The target was a bacterial Trm112 family protein: MPIKDELLKILCCPVSKETVRMMTKKELEQVNSHITDSSCILIEFRSVGGEIIDQKLEEGLITIDEKIIYQVRNNIPHMIPEQGIYVPIDFQFTQLEAT

The starting binder was a nanobody, numbered sequentially along its chain: QVQLVESGGGLVQAGGSLRLSCAASGNIHDVYVMGWYRQTPGSQRELVATIVAKNKIFAGNTNYVDSVKGRFTISGDNAKNTVYLQMSSLKPEDTAVYYCNLRDVDYSRYEVYQYWGQGTQVTVSS

In silico complex, binder last:
């Protein structure tokens, strides 16, 4: 079941207090491709608690400034501060180009 | 449709200042991110600064690339739906085409739509 829009708009990142949104499918695929690519050693996704993220995400919430990801498993957001995942400063998401 | 119009670029001496403006118009959702990217020939666009808008108010978080922290300030004018990049203590390394960017968040579709301005040249001479 998808997380309702009204809930998303009131959720905030426990680290930065920024509003969150669901990650797009493309964003999720970009992150997961780097996590599963053993040859991609320059891009590292690391939790606030210091753990390297080495397993694919099912779904995620991301701050609207695209800095911190929280995992969503079985439609349950895991918004514990130490489990936030830093987006590396040099990682850029591809978004839909609008005209 | 969303349209972004940049202004304020030009030629300036090292140590000088410029202010870039970007006015956004069109059909934008309640939550979006505006910001500035820059690009030199042969390189990909580099993030410079962003500011979050919620309910058409620029009161959300700001973010800066390390190389501009303390020198550049991003701000917004709610009434004009316009963001500014105040650039101070400019260095020749800041020379680039600066692009306004808007990322419009569609909560109902779990999508983000990205819009770019036409770009404005900033040239910092030594």

Every structure and binding outcome described here was predicted by computation, and none was measured.

## Design 1: Y110R

The model indicated that Y110R strengthened the interface. In CDR3, tyrosine had packed against target M22 and hydrogen-bonded to the backbone of target I3. Arginine kept the packing and exchanged the hydrogen bond for a salt bridge with target E59. A long, positive side chain probably suited this spot, with acidic residues within reach. This design became the template, the basis for further changes.

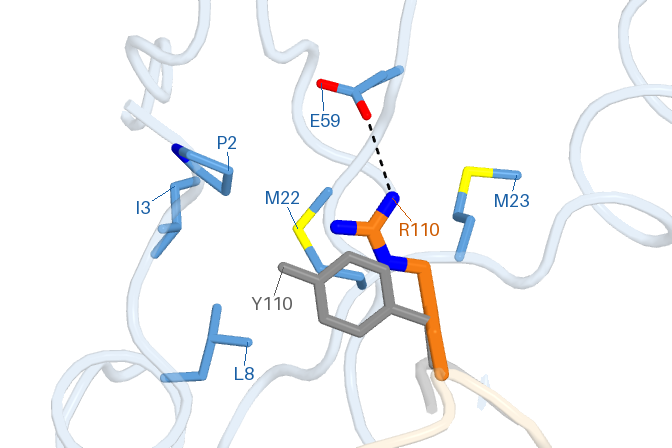
Y110R near target I3, M22 and E59, with the old side chain gray, the new one orange and target residues blue. Each close-up shows one of several predicted models, with close polar atoms joined by dashes; the text counts only contacts that most of the models share.

## Design 2: V52I/R103A

The V52I/R103A variant showed much poorer predicted binding, with no reliable pose. In CDR2, V52 had rested against target E18, I64 and D65, while R103 in CDR3 had formed a salt bridge with target E66. Alanine could not supply that charge, and isoleucine added bulk, so either change might have been responsible.

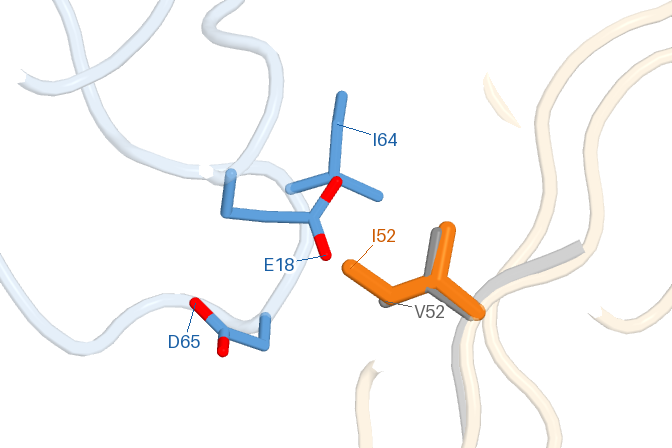
V52I, overlaid on the template's pose, near target E18, I64 and D65.

## Design 3: V33P/Y107I

For V33P/Y107I, the prediction was weaker binding. Proline in CDR1 still touched target I64, as valine had. In CDR3, Y107 had lain against target D5, L8, K9 and R21 and hydrogen-bonded to the backbone of V20, whereas isoleucine only grazed D5. Losing the ring and hydroxyl that linked the target's helix and strand was the likelier cause, although proline was not tested alone.

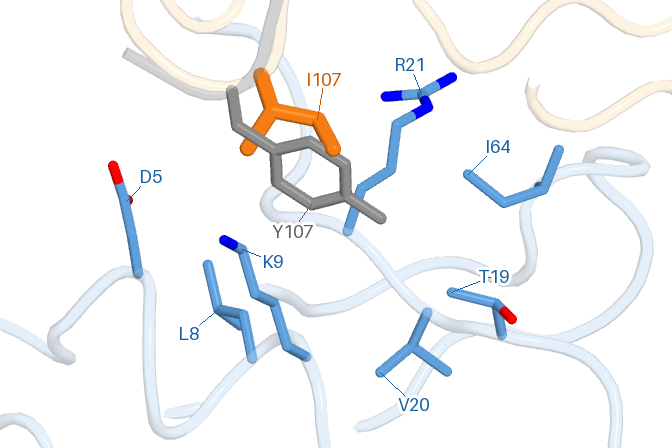
Y107I near target D5, L8, K9, V20 and R21.

## Design 4: V112E

V112E was judged a probable large loss, and the model could not place the binder with confidence. In CDR3, valine had packed against target R21, T24 and Q95, and its backbone had paired with that of target L96. Despite the nearby arginine, the site appeared to prefer a compact, nonpolar side chain to a longer, charged one.

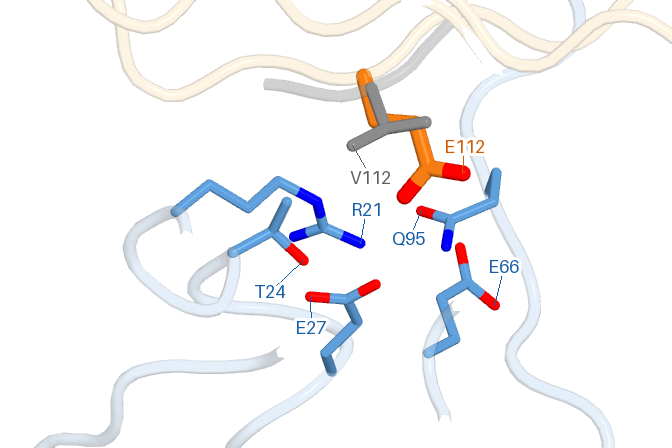
V112E, overlaid on the template's pose, near target R21, T24 and Q95.

## Design 5: K54Y/Q114V

According to the model, K54Y/Q114V greatly weakened the interface. Tyrosine in CDR2 replaced a salt bridge to target E18 with hydrogen bonds and packing at E18 and T19. Valine in CDR3 kept glutamine's backbone bonds to target L96 and A98 but lost the hydrogen bond to E97. Binder V112 also lost its backbone bond to L96, so disturbed pairing may have outweighed the new contacts.

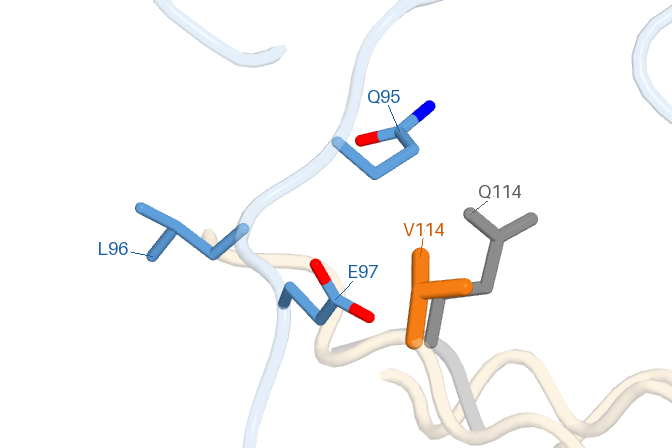
Q114V near target Q95, L96 and E97.

## Design 6: V31I/K54H

The V31I/K54H variant showed essentially unchanged predicted binding. Isoleucine in CDR1 touched target I64 just as valine had. Histidine hydrogen-bonded to target E18 and packed against T19, apparently an adequate substitute for lysine's salt bridge. The template was retained.

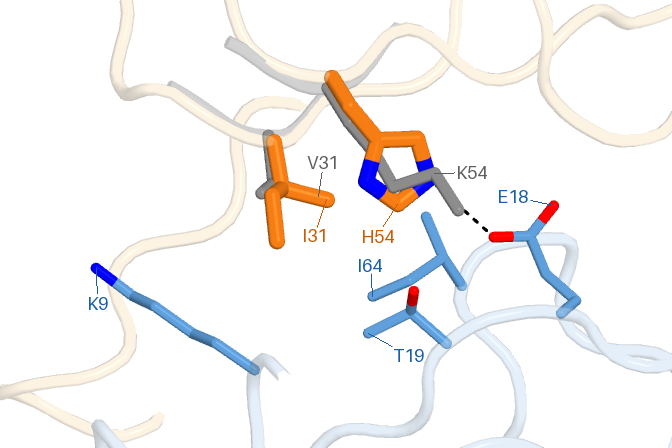
V31I and K54H near target K9, E18, T19 and I64.

## Design 7: V112L/Q114W

For V112L/Q114W, the computed verdict was much worse binding. Leucine kept only the contact with target R21, and tryptophan lay against target Q95 and L96. Both positions lost their backbone hydrogen bonds to the target's C-terminal tail. The larger side chains probably kept the main chains from pairing, although their separate effects were unknown.

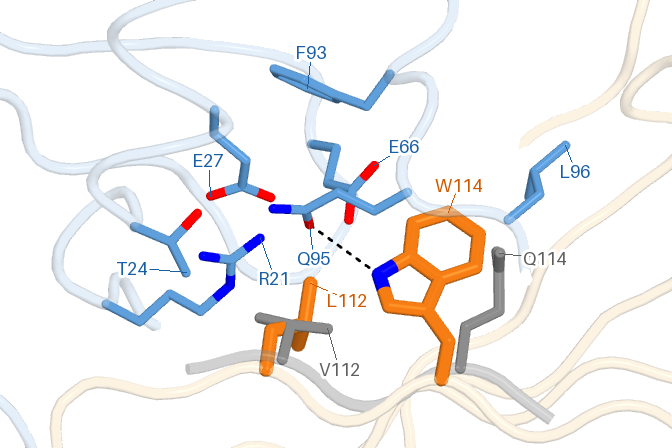
V112L and Q114W near target R21, T24, Q95 and L96.

## Design 8: Y115F

Y115F was predicted to be a neutral change. At the end of CDR3, phenylalanine packed against target A98 as tyrosine had, suggesting that the hydroxyl contributed little. Binder R110 traded its salt bridge with target E59 for a backbone contact with target I3 at no evident cost. The change was not carried forward.

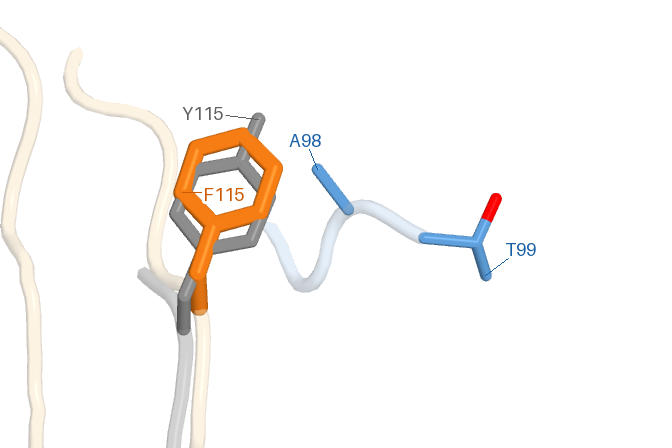
Y115F near target A98 and T99.

## Design 9: V31Y/Y115F

The model indicated that V31Y/Y115F strengthened the interface. Valine at position 31 had reached only target I64, but tyrosine also lay against K9 and T19. Because Y115F alone had been neutral, the gain was best attributed to V31Y, whose broad ring could span surface that valine and isoleucine had not reached. This design became the template.

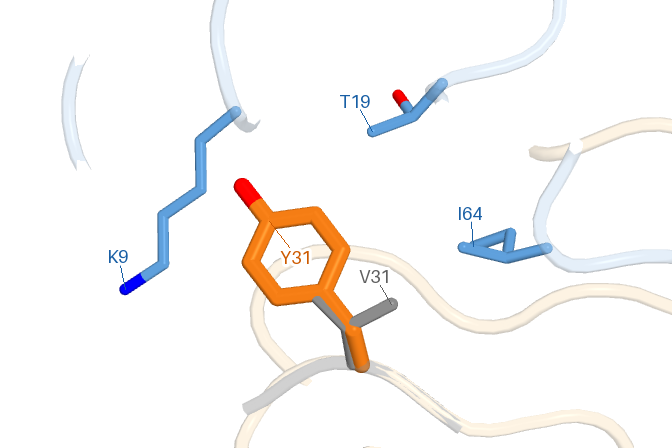
V31Y near target K9, T19 and I64.

## Design 10: R110Y/V112H

The R110Y/V112H variant showed far poorer predicted binding and had no dependable pose. Restoring tyrosine reversed the gain of design 1, while histidine put a polar ring where valine had fitted against target R21 and Q95. Since the starting binder had docked with Y110, suspicion fell mainly on V112H, though it was not isolated.

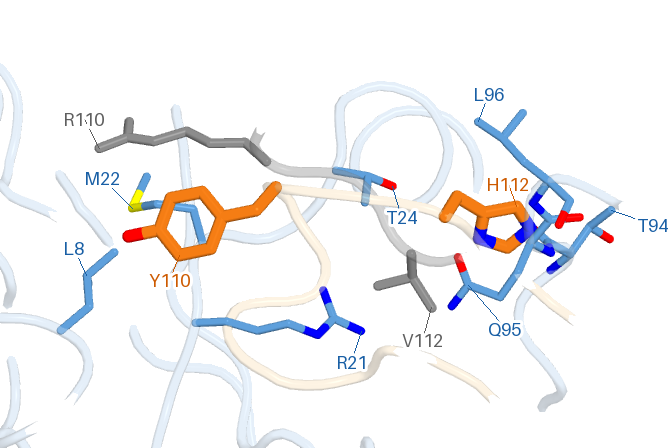
R110Y and V112H, overlaid on the template's pose, near target R21, M22, Q95 and L96.

## Design 11: K54H

For K54H, the prediction was no appreciable difference. A hydrogen bond to target E18 again replaced the salt bridge, this time with no accompanying change. Position 54 therefore seemed not to need a full positive charge. The template kept its lysine.

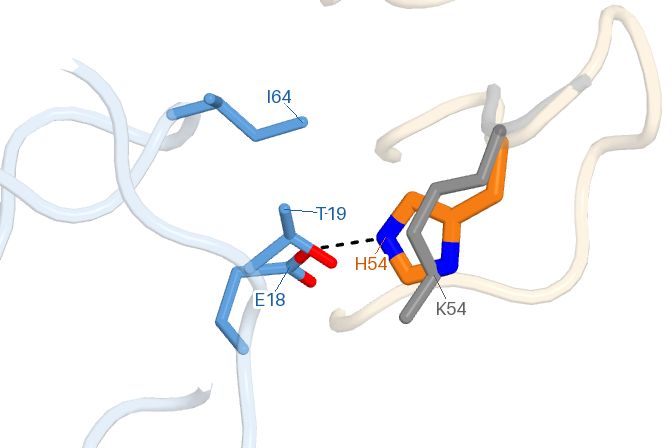
K54H near target E18, T19 and I64.

## Design 12: K54I/R110G

K54I/R110G was assessed as probably a far worse binder, with no trustworthy pose. Isoleucine could offer target E18 neither a charge nor a side-chain hydrogen bond. Glycine removed the side chain that had packed against target M22 and likely made CDR3 more flexible. The two effects could not be separated.

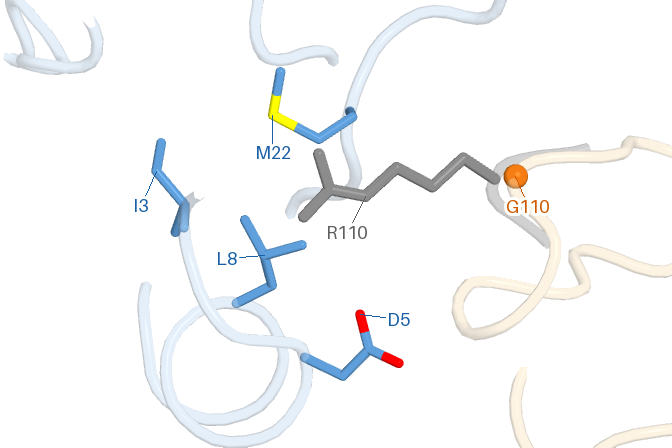
R110G, overlaid on the template's pose, near target I3, D5, L8 and M22.

## Design 13: R103K/F115L

According to the model, R103K/F115L strengthened the interface. Lysine preserved the packing and salt bridge with target E66, while leucine made only slight contact with target A98. The backbone of binder V2 gained a hydrogen bond to that of target T99, although binder Q114 lost its bond to target E97. The smaller side chains may have let the tail settle against the framework, but neither could be credited alone. This design became the template.

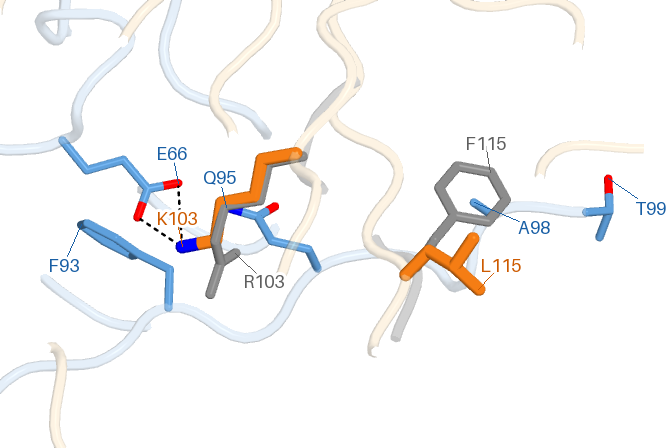
R103K and F115L near target E66, Q95, A98 and T99.

## Design 14: N55G/Q114R

The N55G/Q114R variant showed poorer predicted binding. Position 55 in CDR2 had no stable target contact before or after. Arginine formed salt bridges with target E27 and E66 but approached the like-charged target R21, and glutamine's backbone bonds to L96 and A98 disappeared. Binder K103 also lost its salt bridge with E66. The new charge pairs apparently did not repay these losses.

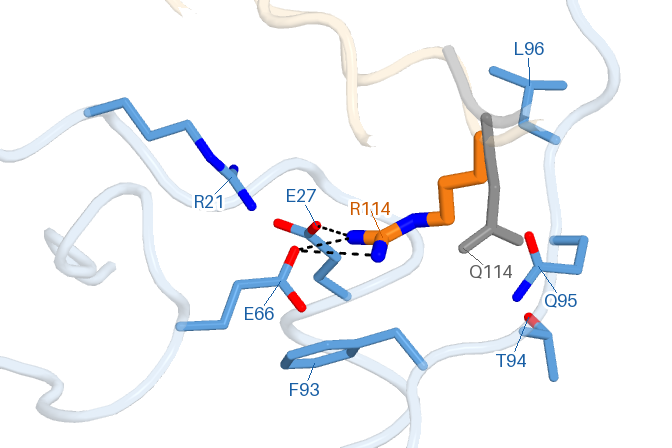
Q114R near target R21, E27, E66 and Q95.

## Design 15: E111K/Y113R

For E111K/Y113R, the computed verdict was much worse binding. In CDR3, both original residues had packed against target L96, and Y113 also against A98. Neither replacement held a lasting contact, and binder V112 lost its backbone bond to L96. Flexible, positive side chains seemed a poor match for these nonpolar residues of the tail.

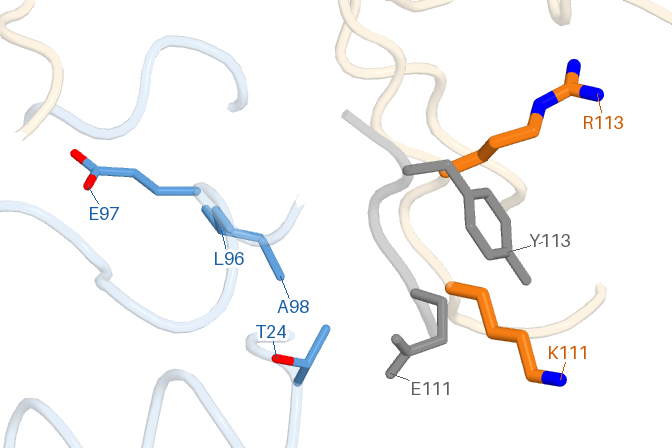
E111K and Y113R near target L96, E97 and A98.

## Design 16: V105F/Y107D

V105F/Y107D was judged likely to bind far less well. In CDR3, phenylalanine kept valine's contact with target R21 but lost I64. Aspartate gave up all of tyrosine's packing and its hydrogen bond, and placed a negative charge beside target D5. As in design 3, the loss of Y107 was a plausible cause, here perhaps compounded by repulsion.

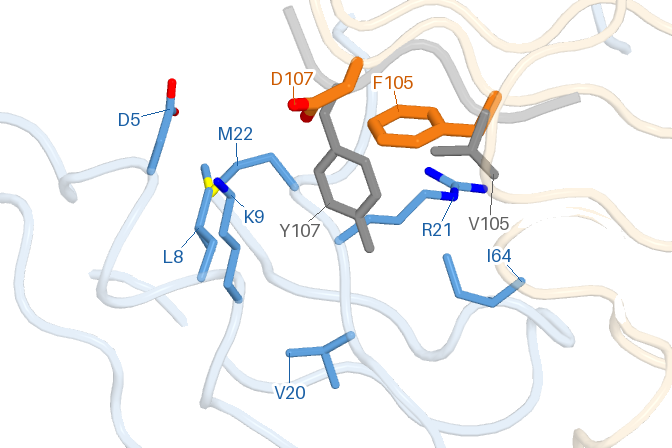
V105F and Y107D near target D5, L8, K9, R21 and I64.

## Design 17: Y31H/V105E

The model indicated that Y31H/V105E severely weakened the interface, leaving no credible pose. Both original residues had packed against target I64, with Y31 also covering K9 and T19, and V105 touching R21. A smaller polar ring and a carboxylate probably suited this partly hydrophobic surface poorly, though neither was examined alone.

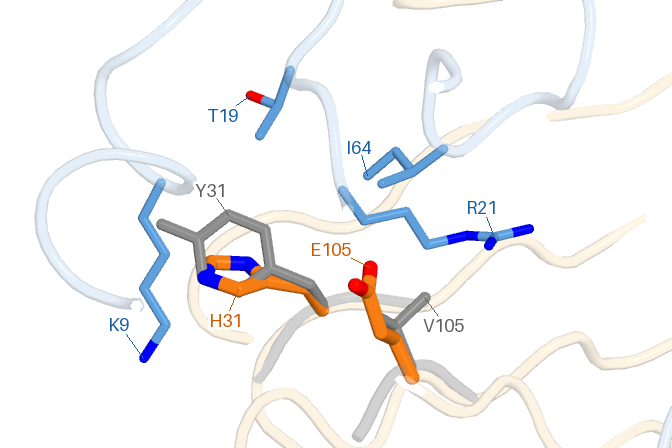
Y31H and V105E, overlaid on the template's pose, near target K9, T19, R21 and I64.

## Design 18: V52L/V105L

The V52L/V105L variant showed about the same predicted binding. L52 kept target I64 and exchanged E18 for T19, while L105 kept only target R21. Binder Y31 lost some packing and K54 lost its salt bridge, but R110 paired with target E59. These shifts appeared to balance, and the template was retained.

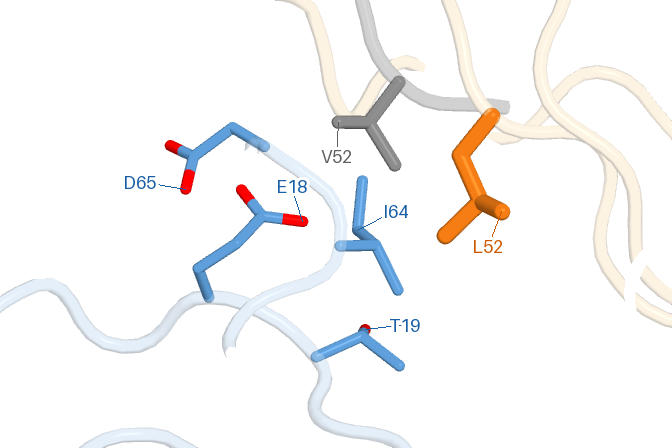
V52L near target E18, T19, I64 and D65.

## What the predictions favored

Design 13 was the best overall. It carried V31Y/R103K/Y110R/Y115L, had a confidently modelled interface and was predicted to bind far better than the starting nanobody.

Its sequence was: QVQLVESGGGLVQAGGSLRLSCAASGNIHDYYVMGWYRQTPGSQRELVATIVAKNKIFAGNTNYVDSVKGRFTISGDNAKNTVYLQMSSLKPEDTAVYYCNLKDVDYSRREVYQLWGQGTQVTVSS

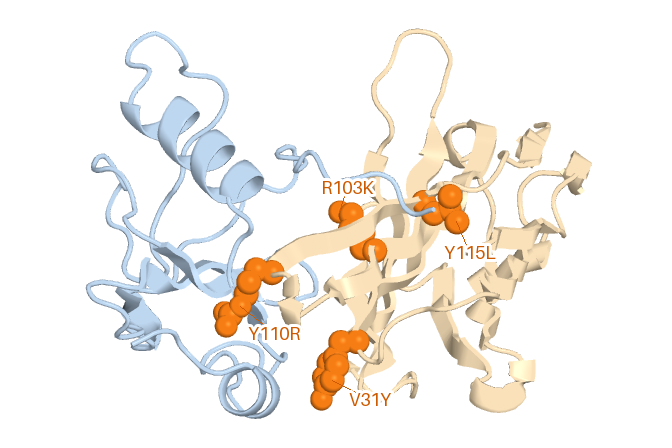
The whole final complex, with the target pale blue, the binder pale orange and the side chains that differ from the start as orange spheres.

The predictions favored a CDR3 whose backbone paired with the target's tail at L96 and A98. This pairing went with a compact valine at binder position 112 and glutamine at 114, flanked by E111 and Y113 against target L96. Leucine sufficed at 115.

Elsewhere, the favored binder had tyrosine at 107 to link the target's helix and strand, and tyrosine at 31 to cover target K9, T19 and I64. Aliphatic residues at 52 and 105 completed that patch. Acidic target residues were best met by lysine at 103 for E66, lysine or histidine at 54 for E18, and arginine at 110, which packed against M22 and paired with D5 in the final model.

The predictions disfavored designs that replaced Y107, put charge or bulk at 112, substituted Q114, or introduced new charges at 105, 111 and 113, although most of that evidence came from paired changes. Added contacts did not compensate when the backbone pairing with the target's tail was disturbed.